The target is the PAN domain of the G-type lectin S-receptor-like serine/threonine-protein kinase At5g24080 from Arabidopsis thaliana.

Target sequence: CESNINRNGSFKISTVQETNYYFSERSVIENISDISNVRKCGEMCLSDCKCVASVYGLDDEKPYCWILKSLNFGGFRDPGSTLFVKTR

Starting minibinder: DPGTRYLSAHEQKLALRAVADARAGGSTDPRDQEILALLAEAAERGVMSREERRRLRSLKRKYRDFVRELRRRSREEGSLEASSVLFMIDLFLN

A model of the two together, with the target as the first chain:
Amino acid sequence: CESNINRNGSFKISTVQETNYYFSERSVIENISDISNVRKCGEMCLSDCKCVASVYGLDDEKPYCWILKSLNFGGFRDPGSTLFVKTR
Amino acid sequence: DPGTRYLSAHEQKLALRAVADARAGGSTDPRDQEILALLAEAAERGVMSREERRRLRSLKRKYRDFVRELRRRSREEGSLEASSVLFMIDLFLN
């Protein structure tokens, strides 16, 4: 994940609606409290070269965004959550 | 206590959901039941003691062929039940 002048940001975000993911805090780069909106959660993953996915959700009606460096287990259906997966 | 694994509120919420997902498959395999019993009790408390973690490691070794099959089902079949169990094992041992 080193900057390289020959590497362009060719990644995009695949959005998986109503989906959460099983991750431990060891997979977490950052937990962003009070994220302004769901789209920002995906944008932050796209802008962080170490991010492989992010999860938007609500905790006691407060929005959060988990920025993850790994996805090792599996996703599950969760109507209040959105999973963003960084793809080429 | 350095041998004890404490879960954060977020981790405990996920662990409780994982218990439900693991049970949804209705497995009657004694190996699955023995592992899941330990995981479910710890998830409910949000903590796994040093002794419980040692037992979990012992079960993982004792049932290594079963755990290998869980990994295969998770990777190759997308099994939610297998992924749930594997997630909890990793959560409490690391």
């Amino acid at each position: 994940c080193e900057s390289n002048i020959n590497r362009n940001g060719s990644f995009k975000i695949s959005t998986v609606q109503e989906t959460n993911y099983y991750f431990s805090e060891r997979s977490v780069i950052e937990n962003i409290s009070d994220i302004s909106n769901v789209r920002k959660c995906g944008e932050m993953c796209l802008s962080d070269c170490k991010c492989v996915a992010s999860v938007y959700g609500l905790d006691d009606e407060k929005p959060y965004c988990w920025i993850l460096k790994s996805l090792n287990f599996g996703g599950f259906r969760d109507p209040g959550s959105t999973l963003f997966v960084k793809t080429r | 206590d350095p041998g004890t694994r404490y879960l954060s509120a977020h981790e405990q919420k996920l662990a409780l959901r994982a218990v439900a997902d693991a049970r949804a498959g209705g497995s009657t395999d004694p190996r699955d039941q023995e592992i899941l019993a330990l995981l479910a009790e710890a998830a409910e408390r949000g903590v796994m003691s040093r002794e419980e973690r040692r037992r979990l490691r012992s079960l993982k070794r004792k049932y290594r062929d079963f755990v290998r099959e869980l990994r295969r089902r998770s990777r190759e079949e997308g099994s939610l039940e297998a992924s749930s169990v594997l997630f909890m094992i990793d959560l409490f041992l690391n």

All structures and changes in binding described here are computed predictions, not measurements.

## Candidate 1: A18R

The predicted effect of A18R on binding, judged against the starting design, is a large reduction. Ala18, on binder helix 1, lies against target Tyr22 and forms a backbone hydrogen bond with it. With arginine, the binder cannot be placed reliably, so crowding of the ring by the longer side chain is only an inference.

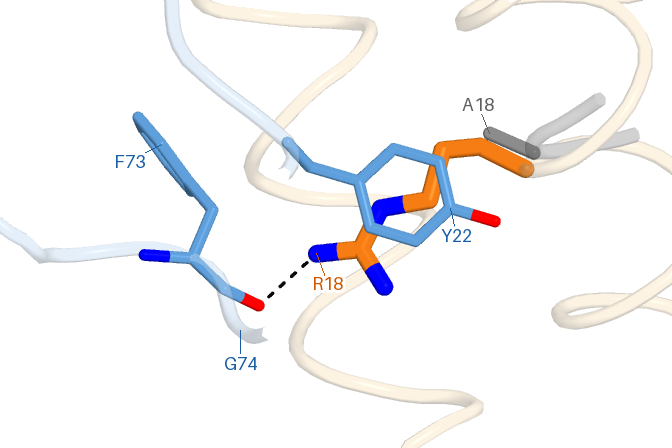
A18R, with the old side chain in gray, the new one in orange, and target Tyr22, Phe73 and Gly74 in blue. In every panel, a dashed line is a polar contact in that particular model; some don't hold up in repeat predictions, and the text doesn't count them.

## Candidate 2: E11D+L14M

E11D+L14M improves predicted affinity for the target. Binder Met14 keeps leucine's contacts with target Tyr22, Phe23 and Phe76 and also reaches Tyr21, perhaps because its flexible chain fits between the rings. The shorter Asp11 retains a hydrogen bond to the backbone of target Glu25, no longer holds a like charge close to it, and touches target Ser24. Binder His10 also gains contacts with the target's Phe23 to Glu25 stretch. Either mutation could account for the gain, and both enter the running best.

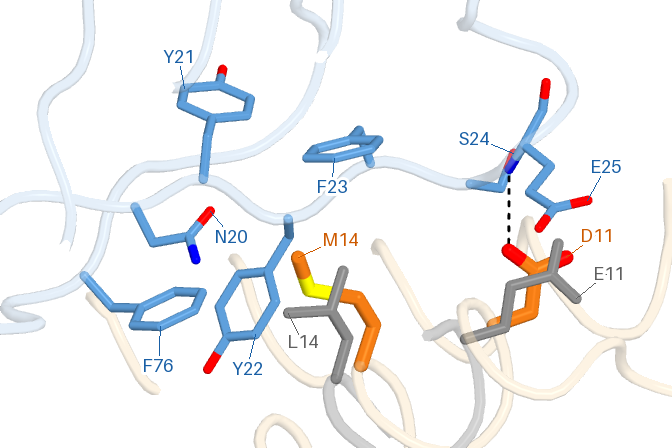
E11D+L14M beside the target's Asn20 to Glu25 stretch and Phe76.

## Candidate 3: H10V+M14Q

For H10V+M14Q, the prediction is severely impaired binding. In the running best, His10 hydrogen-bonds to the backbone of target Phe23 and rests against target Trp66, while Met14 sits among aromatic rings. Valine cannot make that bond, and glutamine is polar, but no dependable complex emerges to confirm either explanation.

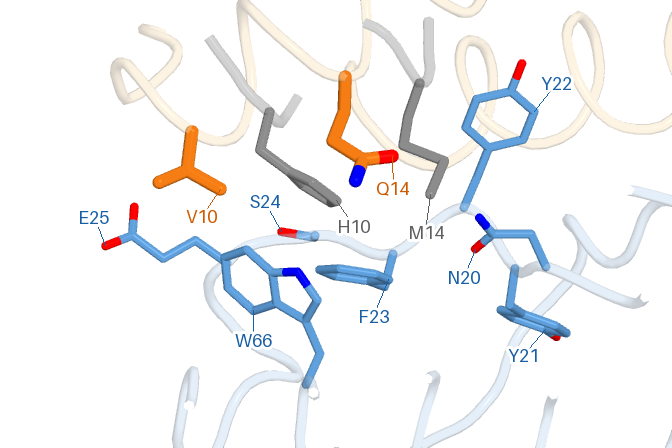
H10V+M14Q with the target's Asn20 to Glu25 stretch and Trp66.

## Candidate 4: D11E+D90R

With D11E+D90R, the computed affinity falls sharply. Binder Glu11 still bonds to the backbone of target Glu25, but its neighbors His10 and Met14 lose some packing. On helix 5, Arg90 touches target Phe73 as aspartate did. A positive charge may be unwelcome near target Arg26, although the two mutations' effects cannot be separated.

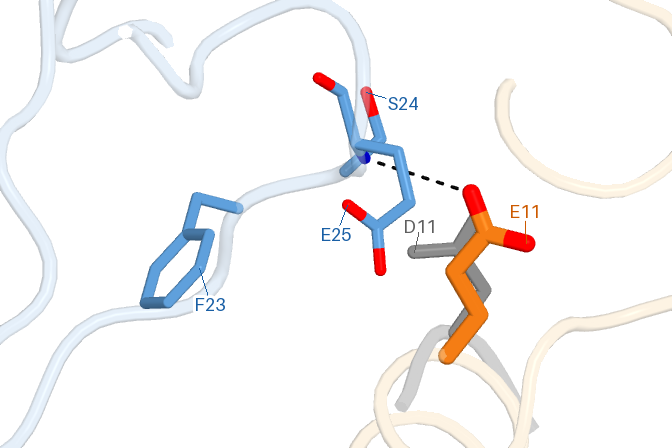
D11E with target Phe23, Ser24 and Glu25.

## Candidate 5: H10Y

The modelled interaction of the H10Y variant keeps roughly the strength of the running best. Binder Tyr10 gives up the target's Phe23 to Glu25 stretch, stays against Trp66, and gains packing and a hydrogen bond with target Tyr64. The new contacts seem to offset those lost. Histidine is retained.

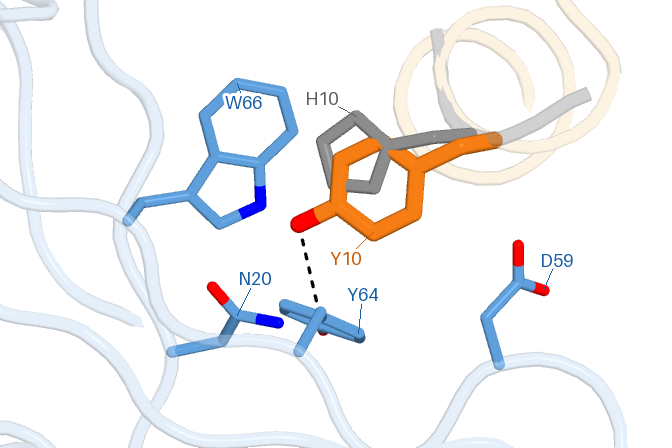
H10Y, with the old binder laid onto the new pose, near target Asp59, Tyr64 and Trp66.

## Candidate 6: F87W

The expected effect of F87W on binding is a large reduction. On helix 5, Trp87 meets the same target rings as phenylalanine: Tyr22, Phe23 and Phe73. Binder Arg17 leaves target Phe76 and pairs with target Asp78. These contacts do not readily explain so large a loss, though the bigger ring may fit less well.

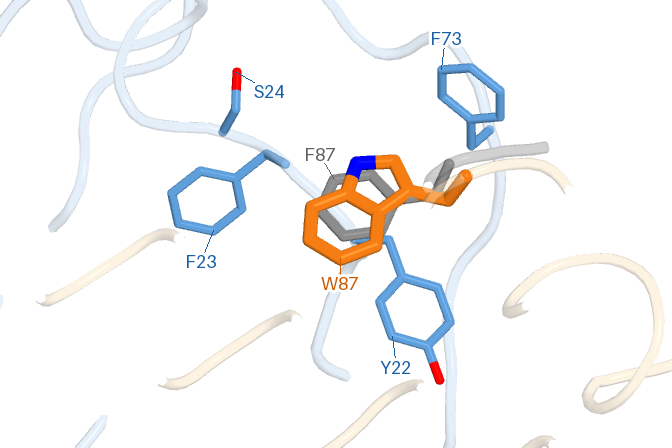
F87W among target Tyr22, Phe23, Ser24 and Phe73.

## Candidate 7: M14K

M14K weakens predicted affinity for the target. Binder Lys14 still lies along target Phe23 and Phe76 and adds hydrogen bonds to target Asn20 and the Tyr21 backbone, but no longer nestles against Tyr21 and Tyr22. The new bonds probably fail to repay the lost packing and the cost of putting a charge among aromatic rings.

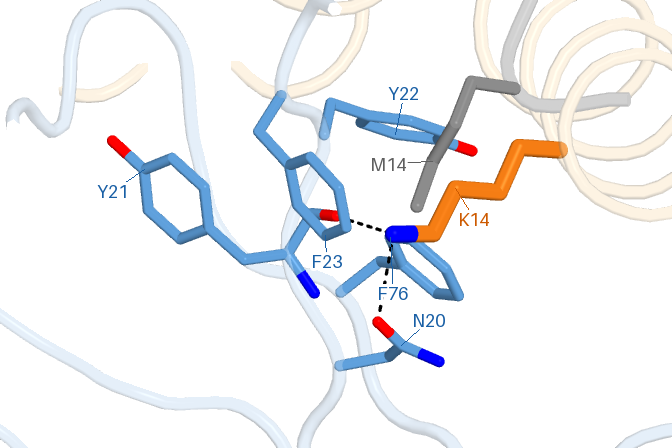
M14K with target Asn20, Tyr21, Tyr22, Phe23 and Phe76.

## Candidate 8: K13D+M14L

Modelling K13D+M14L gives greatly impaired binding. Binder Lys13 only grazes target Asp59, and aspartate, which that residue could repel, makes no lasting contact. Leu14 keeps target Tyr22 and Phe76 but loses Tyr21 and Phe23. This fits a preference for methionine, although the charge reversal may share the blame.

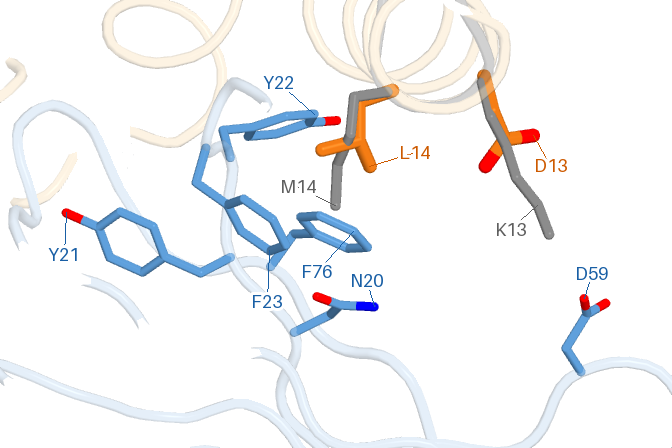
K13D+M14L with target Tyr21, Tyr22, Phe23, Asp59 and Phe76.

## Candidate 9: A18F+N94Q

With A18F+N94Q, predicted affinity drops steeply. Binder Phe18 remains against target Tyr22, and the terminal Gln94 hydrogen-bonds to target Arg26. However, binder Met14 and Leu80 both lose target Phe76, and Leu80 also loses Tyr22. The added ring may disturb the packing around it, but it is not tested alone.

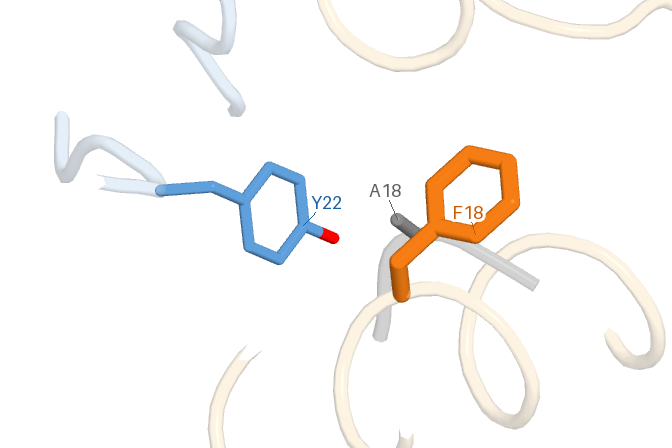
A18F beside target Tyr22.

## Candidate 10: A18Y+S84V

The computed interaction of the A18Y+S84V variant loses much of its strength against the running best. Binder Ala18 and Ser84 are small residues that meet target Tyr22 from helices 1 and 5. Enlarging both may leave too little room for that ring, though the bound arrangement is too uncertain to interpret.

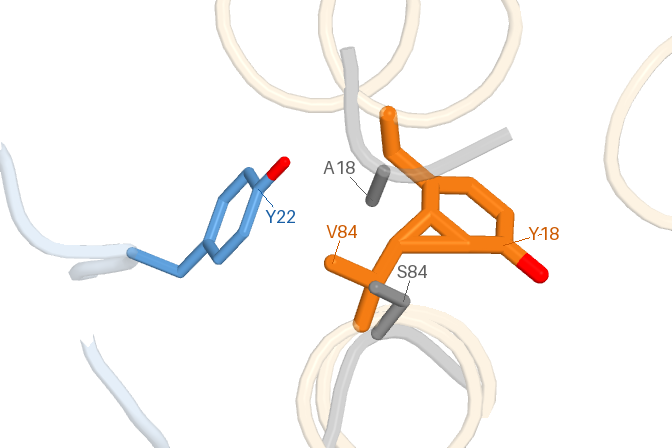
A18Y+S84V with target Tyr22.

## Candidate 11: A18Y+L86M

The predicted effect of A18Y+L86M is a large reduction in binding. Binder Leu86 originally rests on target Phe73, and the variant yields no trustworthy complex. Every candidate that enlarges Ala18 has fared badly, which suggests tight space beside target Tyr22 and leaves the effect of Met86 unknown.

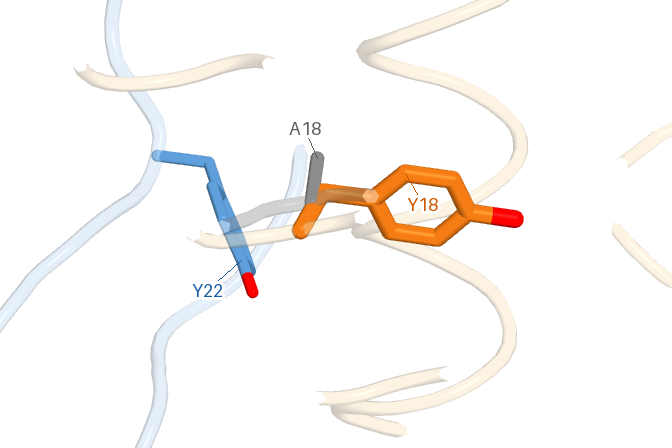
A18Y beside target Tyr22.

## Candidate 12: R71E+S83A

R71E+S83A slightly improves predicted affinity. Binder position 71, on helix 4, makes no persistent contact with either side chain. Ala83 gives up serine's hydrogen bond to the backbone of target Phe73 and only brushes Phe73 and Gly74, while binder Arg17 and Ala18 regain backbone hydrogen bonds with target Tyr22. A small resettling of the helices may explain the gain. Both mutations are carried forward.

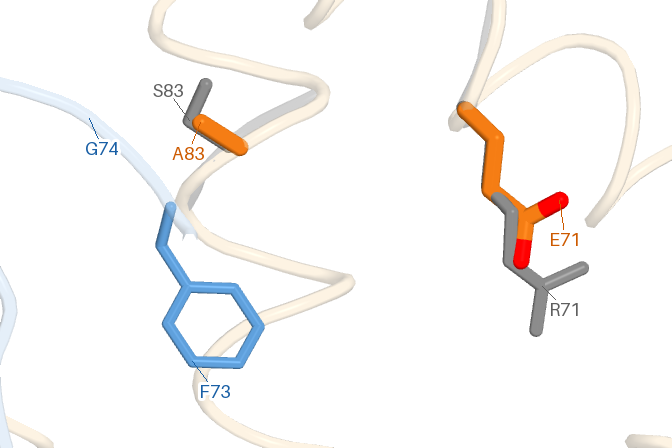
R71E+S83A with target Phe73 and Gly74.

## Candidate 13: H10V

For H10V alone, the prediction is impaired binding. Binder Val10 loses the hydrogen bond to the target's Phe23 backbone and the packing along Phe23 to Glu25, and scarcely reaches Trp66. Valine appears too short to replace these contacts as tyrosine does. The milder loss than in candidate 3 suggests that M14Q added harm there, although the backgrounds differ.

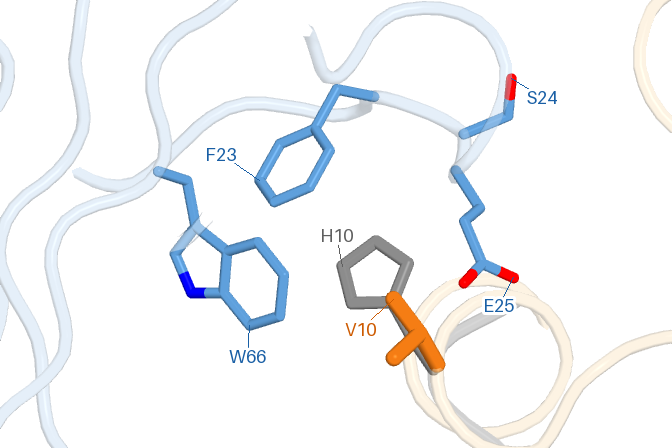
H10V with target Phe23, Ser24, Glu25 and Trp66.

## Candidate 14: M88Q

With M88Q, the computed affinity rises slightly. Neither side chain at this helix 5 position contacts the target consistently, so the effect is presumably indirect. Binder Asp90 gains a salt bridge with target Arg26, and binder Asp21 and Ser84 settle against target Tyr22, while the backbone bonds regained in candidate 12 disappear. M88Q joins the running best.

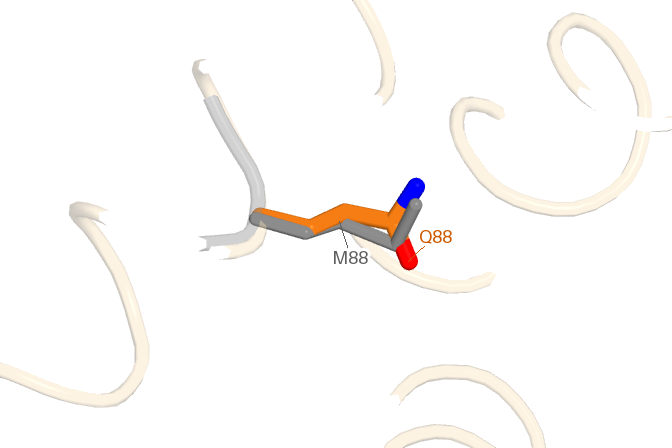
M88Q, with no target residue close enough to be drawn.

## Candidate 15: H10I+M14I

The modelled interaction of the H10I+M14I variant is far weaker than that of the running best. Binder Ile10 touches target Asp59, Tyr64 and Trp66 but lacks histidine's hydrogen bond, and Ile14 loses target Tyr21 and Phe76. Binder Ser8 and Asp11 also lose their hydrogen bonds with target Glu25. The stiff, branched side chains may together shift helix 1.

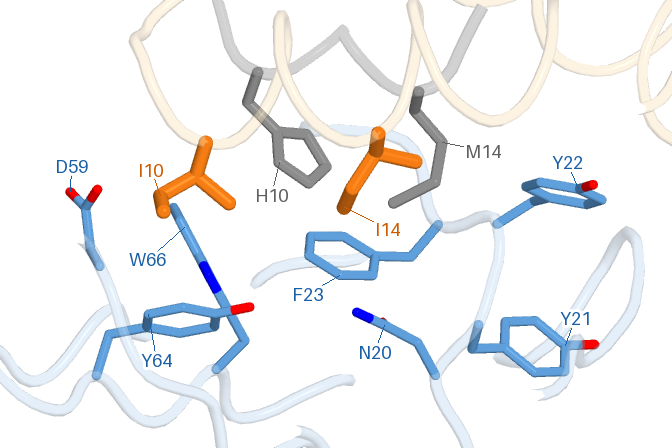
H10I+M14I with target Tyr21, Tyr22, Phe23, Asp59, Tyr64 and Trp66.

## Candidate 16: D21R+A40S

The expected effect of D21R+A40S on binding is a large reduction. Binder Asp21 lies against target Tyr22 and hydrogen-bonds to it, a role that suits a short acceptor, whereas arginine makes only glancing contact. Position 40, on helix 2, has no stable target contact before or after, making D21R the likelier, though unproven, cause.

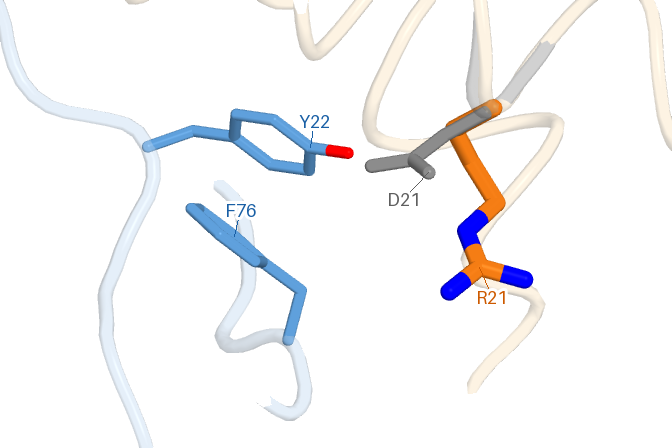
D21R with target Tyr22 and Phe76.

## Candidate 17: R17M+A83F

R17M+A83F greatly weakens predicted affinity. Binder Arg17 lies on target Phe76 and hydrogen-bonds to the backbone of target Arg77, while Ala83 now adjoins target Tyr22. Methionine lacks arginine's hydrogen-bond donors, and phenylalanine may crowd the tyrosine. Without a reliable bound structure, both explanations remain conjecture.

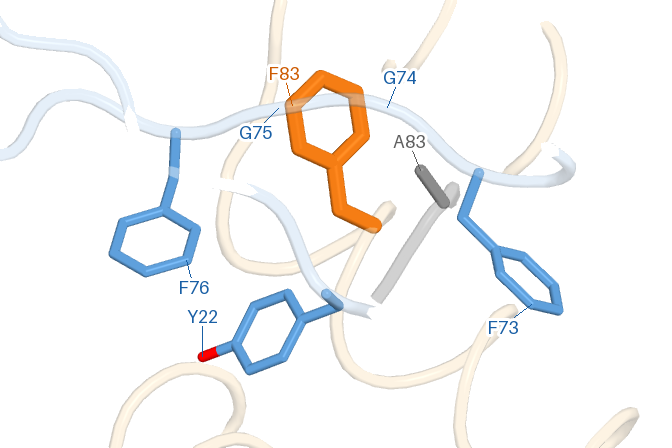
A83F with target Tyr22 and the Phe73 to Phe76 stretch.

## Candidate 18: H10M+D11H

Modelling H10M+D11H gives impaired binding. Binder Met10 still touches target Phe23 and Trp66, and His11 takes over the hydrogen bond to the Phe23 backbone. However, the bonds from binder positions 8 and 11 to target Glu25 vanish, and Met14 loses target Tyr21 and Phe76. Moving the histidine along by one position apparently preserves only part of the network.

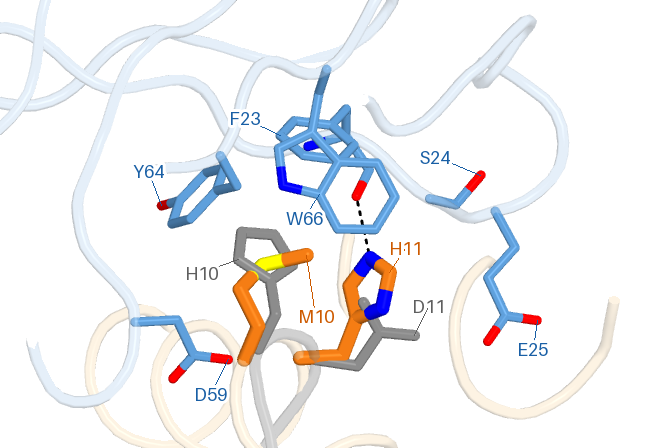
H10M+D11H, with the old binder laid onto the new pose, near target Phe23, Glu25 and Trp66.

## The resulting design

The best design is candidate 14, which carries E11D+L14M+R71E+S83A+M88Q. It is predicted to bind far better than the starting design, with a confidently modelled interface.

Final sequence: DPGTRYLSAHDQKMALRAVADARAGGSTDPRDQEILALLAEAAERGVMSREERRRLRSLKRKYRDFVRELERRSREEGSLEAASVLFQIDLFLN

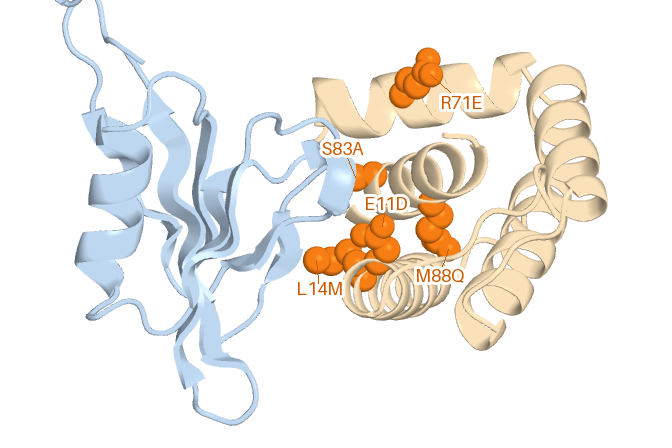
The final complex, with the target in pale blue, the binder in pale orange, and side chains that differ from the start as orange spheres.

## What the target asks of a binder

The predictions favor a close fit around the target's aromatic residues Tyr21, Tyr22, Phe23, Phe73 and Phe76. The binder supplies it with a flexible, nonpolar Met14 on helix 1 and with Leu80, Leu86 and Phe87 on helix 5. Around target Tyr22, the favored arrangement has small side chains at binder positions 18, 83 and 84 and a hydrogen-bonding aspartate at 21.

Polar contacts border this core. Binder position 10 does best with a ring that can hydrogen-bond, either histidine or tyrosine. Binder Ser8 and the short Asp11 engage target Glu25, binder Arg17 reaches the backbone of target Arg77, and binder Asp90 pairs with target Arg26.

The predictions argue against bulk at binder position 18, tryptophan at 87, lysine at 14 and valine at 10. They also disfavor charge reversals at 13, 21 and 90, although that evidence comes only from paired mutations.